Minibinder design against a NUDIX domain-containing protein from Actinomycetes

Target sequence: MTLTGEQVERVDEHDRVLDIVDRGEAVRRGWLHRVATVVCRDPGGRILVHRRPEHVTRFPGQYNWLLGGAVEAGESYEEAATRELKEELGIRATVRFAFKYLCRGEISPYWLGVHEAVVDGDTTPDPSEIAWHDWLPEAELRQRLWQWPFVSDSREAYTKYTELPENLQPRPPSHP

Starting binder, 64 residues: GLKLLTPAEAHRTLRNEMPPSEIDKLQAKFEVFAEPNPDGKISIWLRRHGEKDPPMGVFIVEAN

Predicted structure:
């Protein structure tokens, strides 16, 4: 539930917890909260890209290379990322933290935590969250980010993701 | 909070995480900050030189 009543931790500009608040109010007031996302890769290194349903409140019909949602009060980023994979793709996968940053956001600002997961096996995409998906080679994703209507936050996140040296990322085995 | 590391401090802080040449490359591209945590570990944050936004958090290391 992404509506009134969803409780999130309000954080400061250093991602330190200040209070527990209603997510809707945090968005309306511009209060920072946490969002956990996952780069889902298949064993071949292709990245899951999805399109949001046309009728959702936020970013209708737009593409994203990240799956995720708000971190609920009492959750860590990792716990939220794991929960979101189960909710949106019907899977359990190990997530590994990559980086977090203060995202100004098209709608409202938030701390964006980005994690990585390797997804090997069948998924059950939730049609209420994912209207379309495909697994794209990263080179194709880089092209589509500027050709398709991607969530602007996700373009910014991708830029930051590519700026990190490989040996700074938490160590997933990197295999061609 | 965050302490901007000098090159010597970054080398001492990151010596168990990456080779010295990679620490040099990191500092060429980013300001590197350390934040001590209550558990005694150190959070590492990066900001591109000249950028105004708060730095991004990238990982936690053991204190030396």
């Amino acid at each position: 539930m992404t509506l009134t009543g969803e409780q999130v931790e309000r954080v400061d500009e250093h991602d330190r917890v200040l209070d527990i608040v209603d997510r809707g109010e945090a968005v309306r007031r511009g209060w920072l909260h946490r969002v956990a996302t996952v780069v889902c890769r298949d064993p071949g290194g292709r990245i899951l890209v999805h399109r949001r349903p046309e009728h959702v409140t936020r970013f209708p019909g737009q593409y994203n290379w990240l799956l995720g949602g708000a971190v609920e009060a009492g959750e860590s980023y990792e716990e939220a990322a794991t929960r979101e994979l189960k909710e949106e793709l019907g899977i359990r996968a190990t997530v590994r933290f990559a980086f977090k940053y203060l995202c100004r956001g098209e709608i409202s600002p938030y701390w964006l935590g980005v994690h990585e997961a390797v997804v090997d096996g069948d998924t059950t995409p939730d049609p209420s969250e994912i209207a379309w998906h495909d697994w794209l080679p990263e080179a194709e994703l880089r092209q589509r980010l500027w050709q398709w209507p991607f969530v602007s936050d996700s373009r910014e996140a991708y830029t930051k993701y590519t700026e990190l040296p490989e040996n700074l990322q938490p160590r997933p085995p990197s295999h061609p | 909070g965050l302490k901007l590391l000098t090159p010597a401090e970054a080398h001492r802080t990151l010596r168990n995480e990456m080779p010295p040449s990679e620490i040099d490359k990191l500092q060429a591209k980013f300001e590197v900050f350390a934040e001590p945590n209550p558990d005694g570990k150190i959070s590492i944050w990066l900001r591109r030189h000249g950028e105004k936004d708060p730095p991004m958090g990238v990982f936690i290391v053991e204190a030396n």

All structures and binding outcomes here were predicted by computation, not measured experimentally.

1. V to P at position 58 made the binder a stronger predicted binder than the template (the best design so far, here the starting one). In this binder loop, V58 had only grazed target F97, A98, F99 and L164, whereas P58 settled against F97 and K100. Binder P54 also reached target E13 and W111, and binder M56 reached target F99, although a salt bridge from binder E35 to target R16 was lost. Proline restricts the backbone and may have held the loop in a shape that fit. This variant became the template.

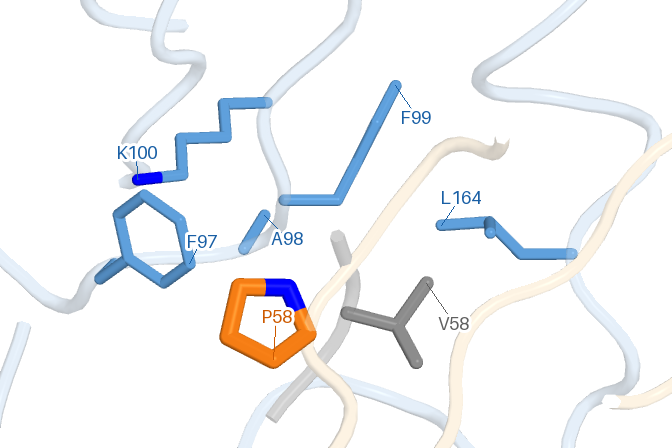
V to P at position 58 beside target F97, A98, F99, K100 and L164, with the old side chain gray, the new one orange and target residues blue. These views use one predicted model apiece and draw its polar contacts as dashes; the text follows the consensus of the predictions, so the two can differ.

2. P to G at position 58 presumably made the binder inferior to the template, going by predicted binding. G58 lost proline's contact with target K100 and only brushed F97. The contacts from binder P54 to target E13 and from binder M56 to target F99 also disappeared. Glycine has no side chain and allows much more backbone freedom, so the loop probably lost both surface and order. P58 stayed.

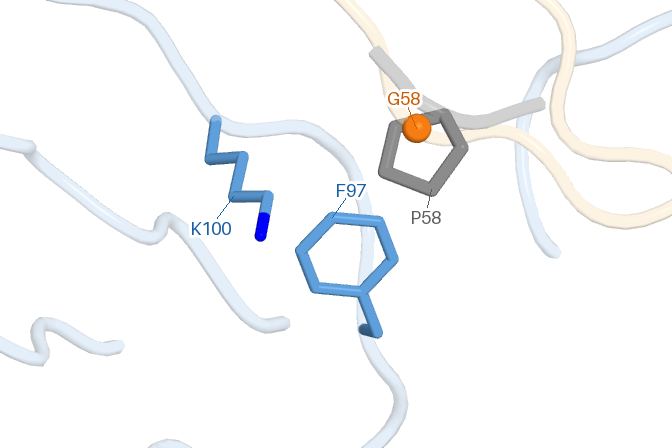
P to G at position 58, with target F97 and K100.

3. Predicted affinity following D to K at position 39 was maintained relative to the template. Neither residue made lasting contact with the target from this binder loop, which probably explains why reversing the charge mattered so little. Elsewhere, binder R48 leaned against target E163 and binder E51 paired with target K160, without apparent benefit. The template was kept.

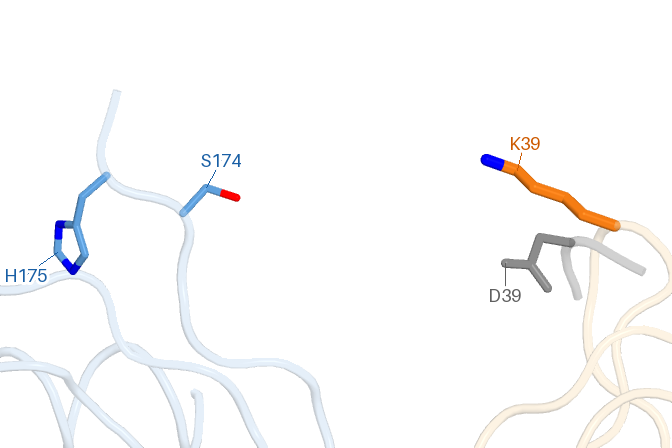
D to K at position 39, with target S174 and H175.

4. P to I at position 54 versus the template gave the predicted binding advantage to the template. I54 touched the same target residues as the proline had, E13, L102 and W111, while binder M56 lost its contact with target Y101. Hydrophobic character alone was evidently not enough. The proline ring may have helped position the neighboring loop residues, and it was retained.

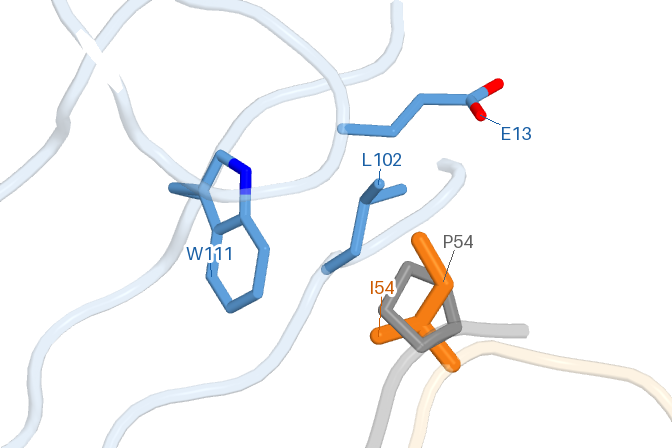
P to I at position 54, with target E13, L102 and W111.

5. In this model, D to W at position 53 together with V to L at position 61 appeared to leave the binder worse at binding. In the loop, binder D53 had formed a salt bridge with target R104, while W53 lay against L102 and R104 with no negative charge to offer. Position 61, on the binder's third strand, only skimmed target L168 with either residue. Losing the charge pair was a plausible cause, but the mutations were not tested separately. Neither was kept.

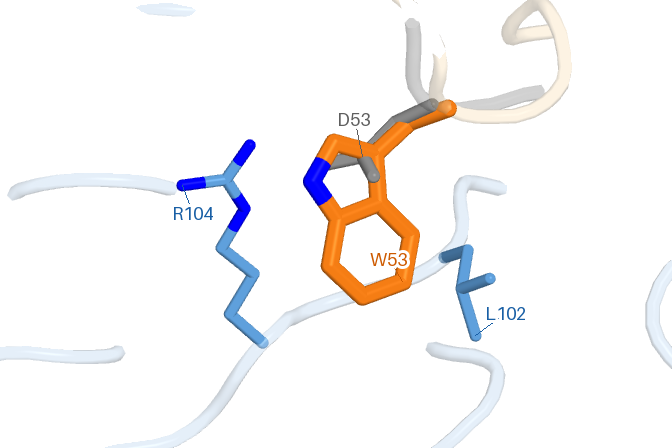
D to W at position 53, with target L102 and R104.

6. D to N at position 39 made for a binder with essentially unchanged predicted affinity. The amide removed the negative charge at about the same size and, like the aspartate, had no persistent partner on the target. Binder R48 again rested against target E163 without a noticeable payoff. D39 remained.

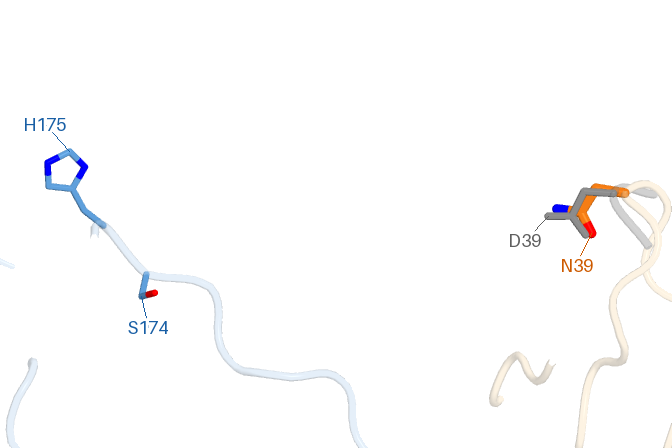
D to N at position 39, with target S174 and H175.

7. As a variant of the template, D to Q at position 39 was predicted to be about equally effective at binding. The longer amide did not engage the target either. With acidic, basic and neutral polar residues all faring alike, this loop position seemed to contribute little to recognition. The template did not change.

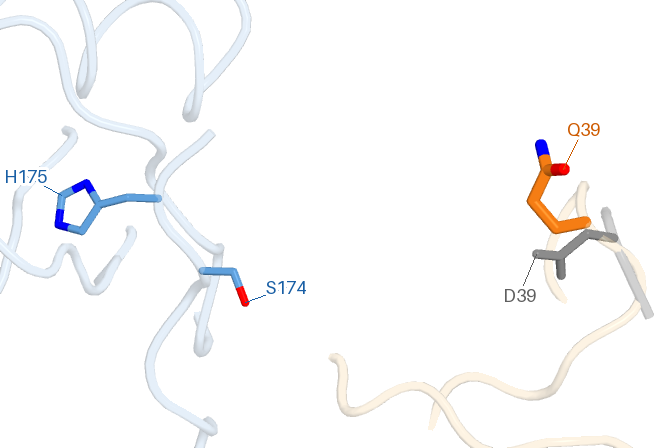
D to Q at position 39, with target S174 and H175.

8. F to L at position 59 presumably made the binder superior to the template in modelled binding. On the binder's third strand, F59 had contacted target F99, L164 and L168. L59 gave up F99, kept both leucines and added P165. Binder E17 also came against target L168, and binder L46 against target P165. A smaller, branched side chain may have let the surrounding binder residues close in on this nonpolar patch. The variant became the template.

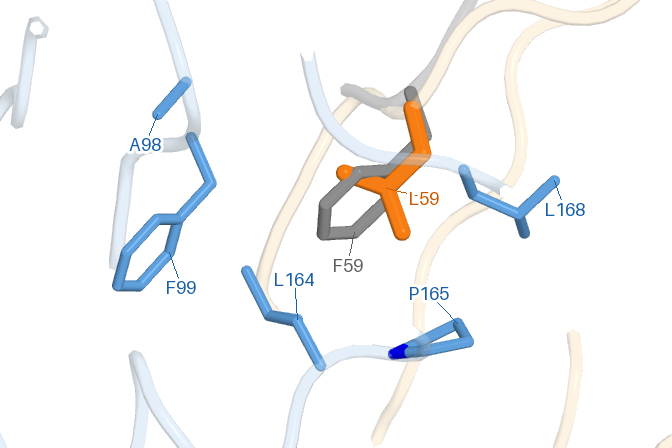
F to L at position 59, with target A98, F99, L164, P165 and L168.

9. Predicted affinity following P to R at position 54 decreased sharply from that of the template. Proline had sat against target E13, L102 and W111. Arginine still touched L102 and W111, added contact with H14, and hydrogen bonded to H14 and the E13 backbone. Those new bonds did not rescue it, perhaps because a long, charged residue suited the nonpolar surface poorly and no longer constrained the loop. The mutation was dropped.

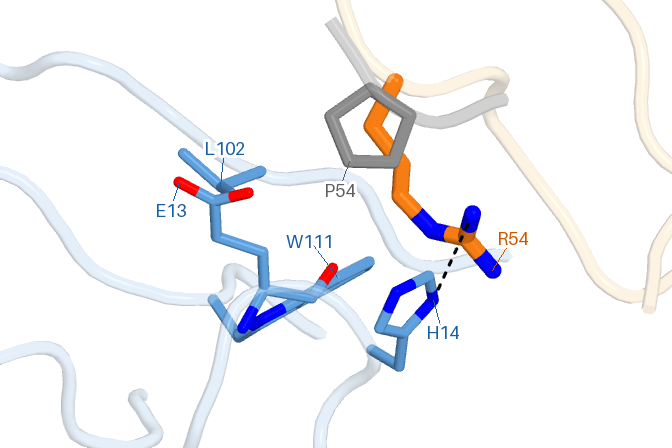
P to R at position 54, with target E13, H14, L102 and W111.

10. K to A at position 29 versus the template was roughly a tie in predicted binding. This lysine, on the binder's second helix, had hydrogen bonded to the backbone of target E163 in the starting design, but it had no stable target contact in the current template. Neither did alanine, so there was probably little to lose. Neighboring binder F30 came away from E163 at no evident cost. K29 was kept.

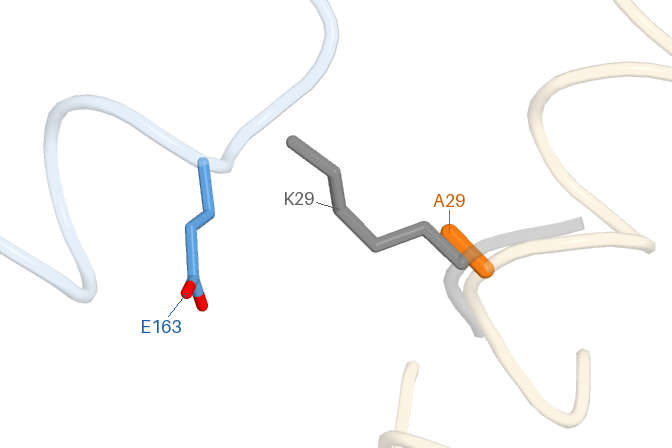
K to A at position 29, with target E163.

11. M to V at position 18 together with M to W at position 56 appeared to leave the modelled binder worse at binding. Both positions lay in binder loops. M18 had reached target P165, N167 and L168, but the shorter valine reached only L168. W56 kept methionine's partners, target F99, Y101, K160 and L164, while binder L46 and L59 both lost target P165. Thinner coverage of P165 could explain the result, though neither mutation could be blamed individually. Both methionines stayed.

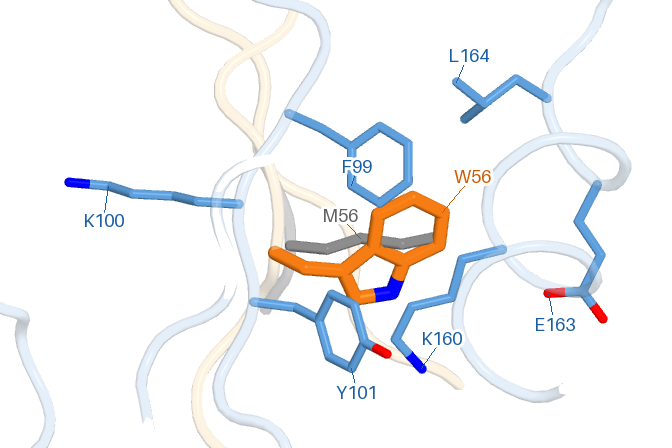
M to W at position 56, with target F99, K100, Y101, K160, E163 and L164.

12. G to M at position 1 together with P to E at position 20 made for a better predicted binder. Neither the binder's N-terminal residue nor position 20, in its second helix, held any consistent contact with the target before or after, so the contacts did not explain the gain. An indirect effect on the binder's fold was possible, but neither mutation was tested alone. Both were carried into the new template.

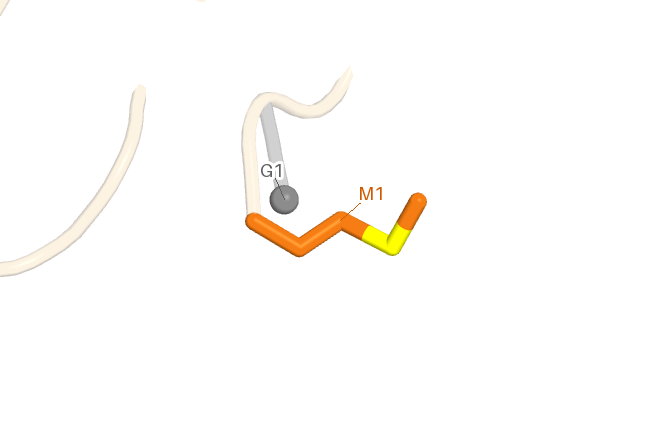
G to M at position 1, with no target residue close enough to be drawn.

13. The variant combining G to N at position 57 and P to Q at position 58 was a much weaker predicted binder than the template. N57 preserved glycine's backbone hydrogen bond with target K100 and added contact with that residue. Q58, however, left proline's partners, target F97 and K100, for L164 and L168. Binder E17 lost target L168, and binder M18 and L46 lost target P165. Glycine and proline have unusual backbone preferences, so replacing both may have reshaped the loop, though their separate shares remained unknown. The template was retained.

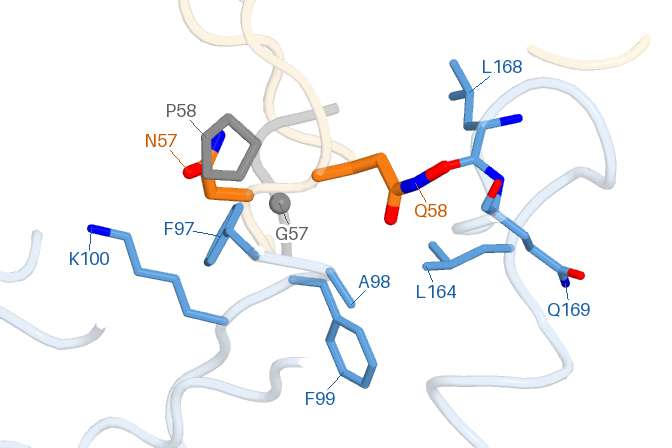
G to N at position 57 and P to Q at position 58, with target F97, A98, F99, K100, L164, L168 and Q169.

14. P to A at position 54 presumably made the binder inferior to the template in computed binding. Alanine kept proline's contact with target W111 but fell short of E13 and L102. Since the larger isoleucine and arginine had also fared worse, lost bulk was unlikely to be the whole story, and proline's particular shape and rigidity seemed to matter. P54 stayed.

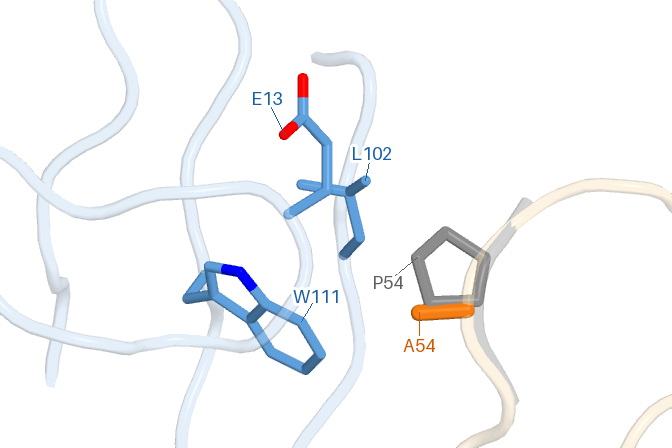
P to A at position 54, with target E13, L102 and W111.

15. Predicted affinity following L to H at position 59 decreased relative to the template. H59 still touched target L164 and L168 and gained a hydrogen bond to the L168 backbone, but it lost P165. So did binder M18 and L46, and binder E17 separated from target L168. A polar ring apparently fit this hydrophobic patch less well than leucine, and the mutation was not kept.

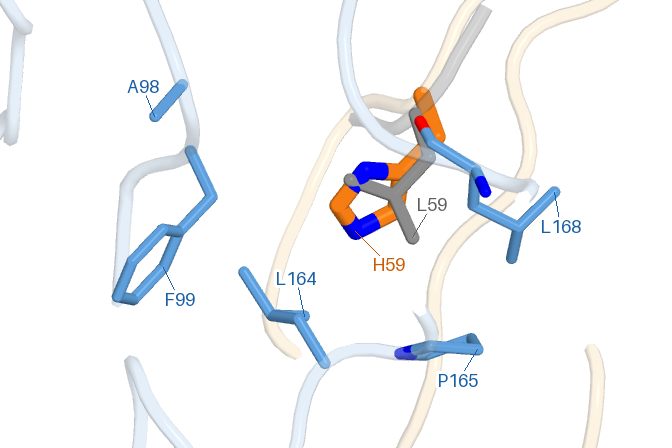
L to H at position 59, with target A98, F99, L164, P165 and L168.

16. L to F at position 59 versus the template gave the predicted advantage to the template. Restoring the original phenylalanine traded target P165 for F99 while keeping L164 and L168. Binder E17 lost target L168, and binder M18 lost target P165. This agreed with variant 8 and suggested that shape mattered here as well as polarity, since both ring side chains missed P165. L59 remained.

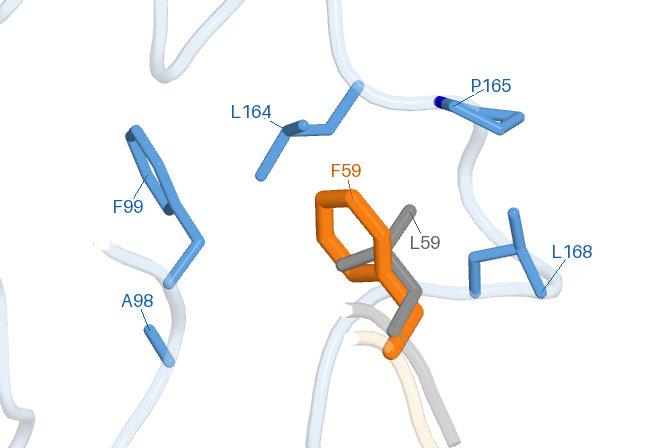
L to F at position 59, with target A98, F99, L164, P165 and L168.

17. In this model, M to Q at position 56 appeared to leave the binder far worse at binding. Q56 kept target F99, Y101 and K160 and hydrogen bonded to the K160 backbone, but lost L164. Binder L59 also lost target L164, and binder M18 lost target P165. New contacts from binder N37, D39 and P58 to target R171 did not compensate. Glutamine is about as long as methionine, so the likely problem was placing a polar amide among largely nonpolar neighbors. M56 was kept.

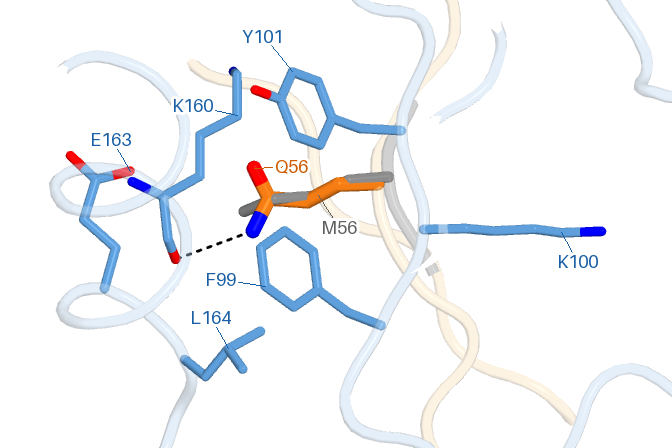
M to Q at position 56, with target F99, K100, Y101, K160, E163 and L164.

The best design overall was variant 12, carrying G to M at position 1, P to E at position 20, V to P at position 58 and F to L at position 59. It was predicted to bind far better than the starting design, with a confidently modelled interface.

Final sequence: MLKLLTPAEAHRTLRNEMPESEIDKLQAKFEVFAEPNPDGKISIWLRRHGEKDPPMGPLIVEAN

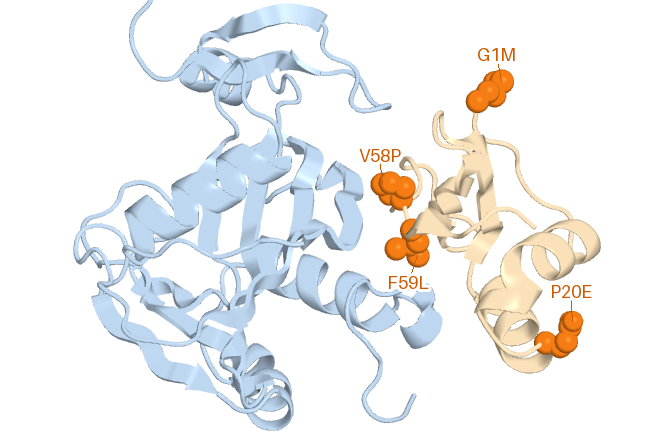
The final complex, with the target pale blue, the binder pale orange and side chains that differ from the start as orange spheres.

The predictions favored a binder that covered the target's strand residues F97 to L102 and W111, along with the patch formed by L164, P165 and L168. Binder positions 54 to 59 carried much of this interface. Proline was preferred at 54, against target L102 and W111, and at 58, against target F97 and K100. Between them, a flexible hydrophobic M56 lay among target F99, Y101, K160 and L164, and G57 made a backbone hydrogen bond to target K100. Position 59 did best with aliphatic leucine, with binder M18 and L46 helping to cover target P165.

Salt bridges from binder D53 to target R104 and from binder R48 to target E163 accompanied this core, although neither was tested in isolation. Binder positions 29 and 39 tolerated the substitutions tried. The predictions argued against replacing either loop proline, putting phenylalanine or histidine at 59, or trading nonpolar fit for polar side chains at 54, 56 or 59, even when those brought new hydrogen bonds.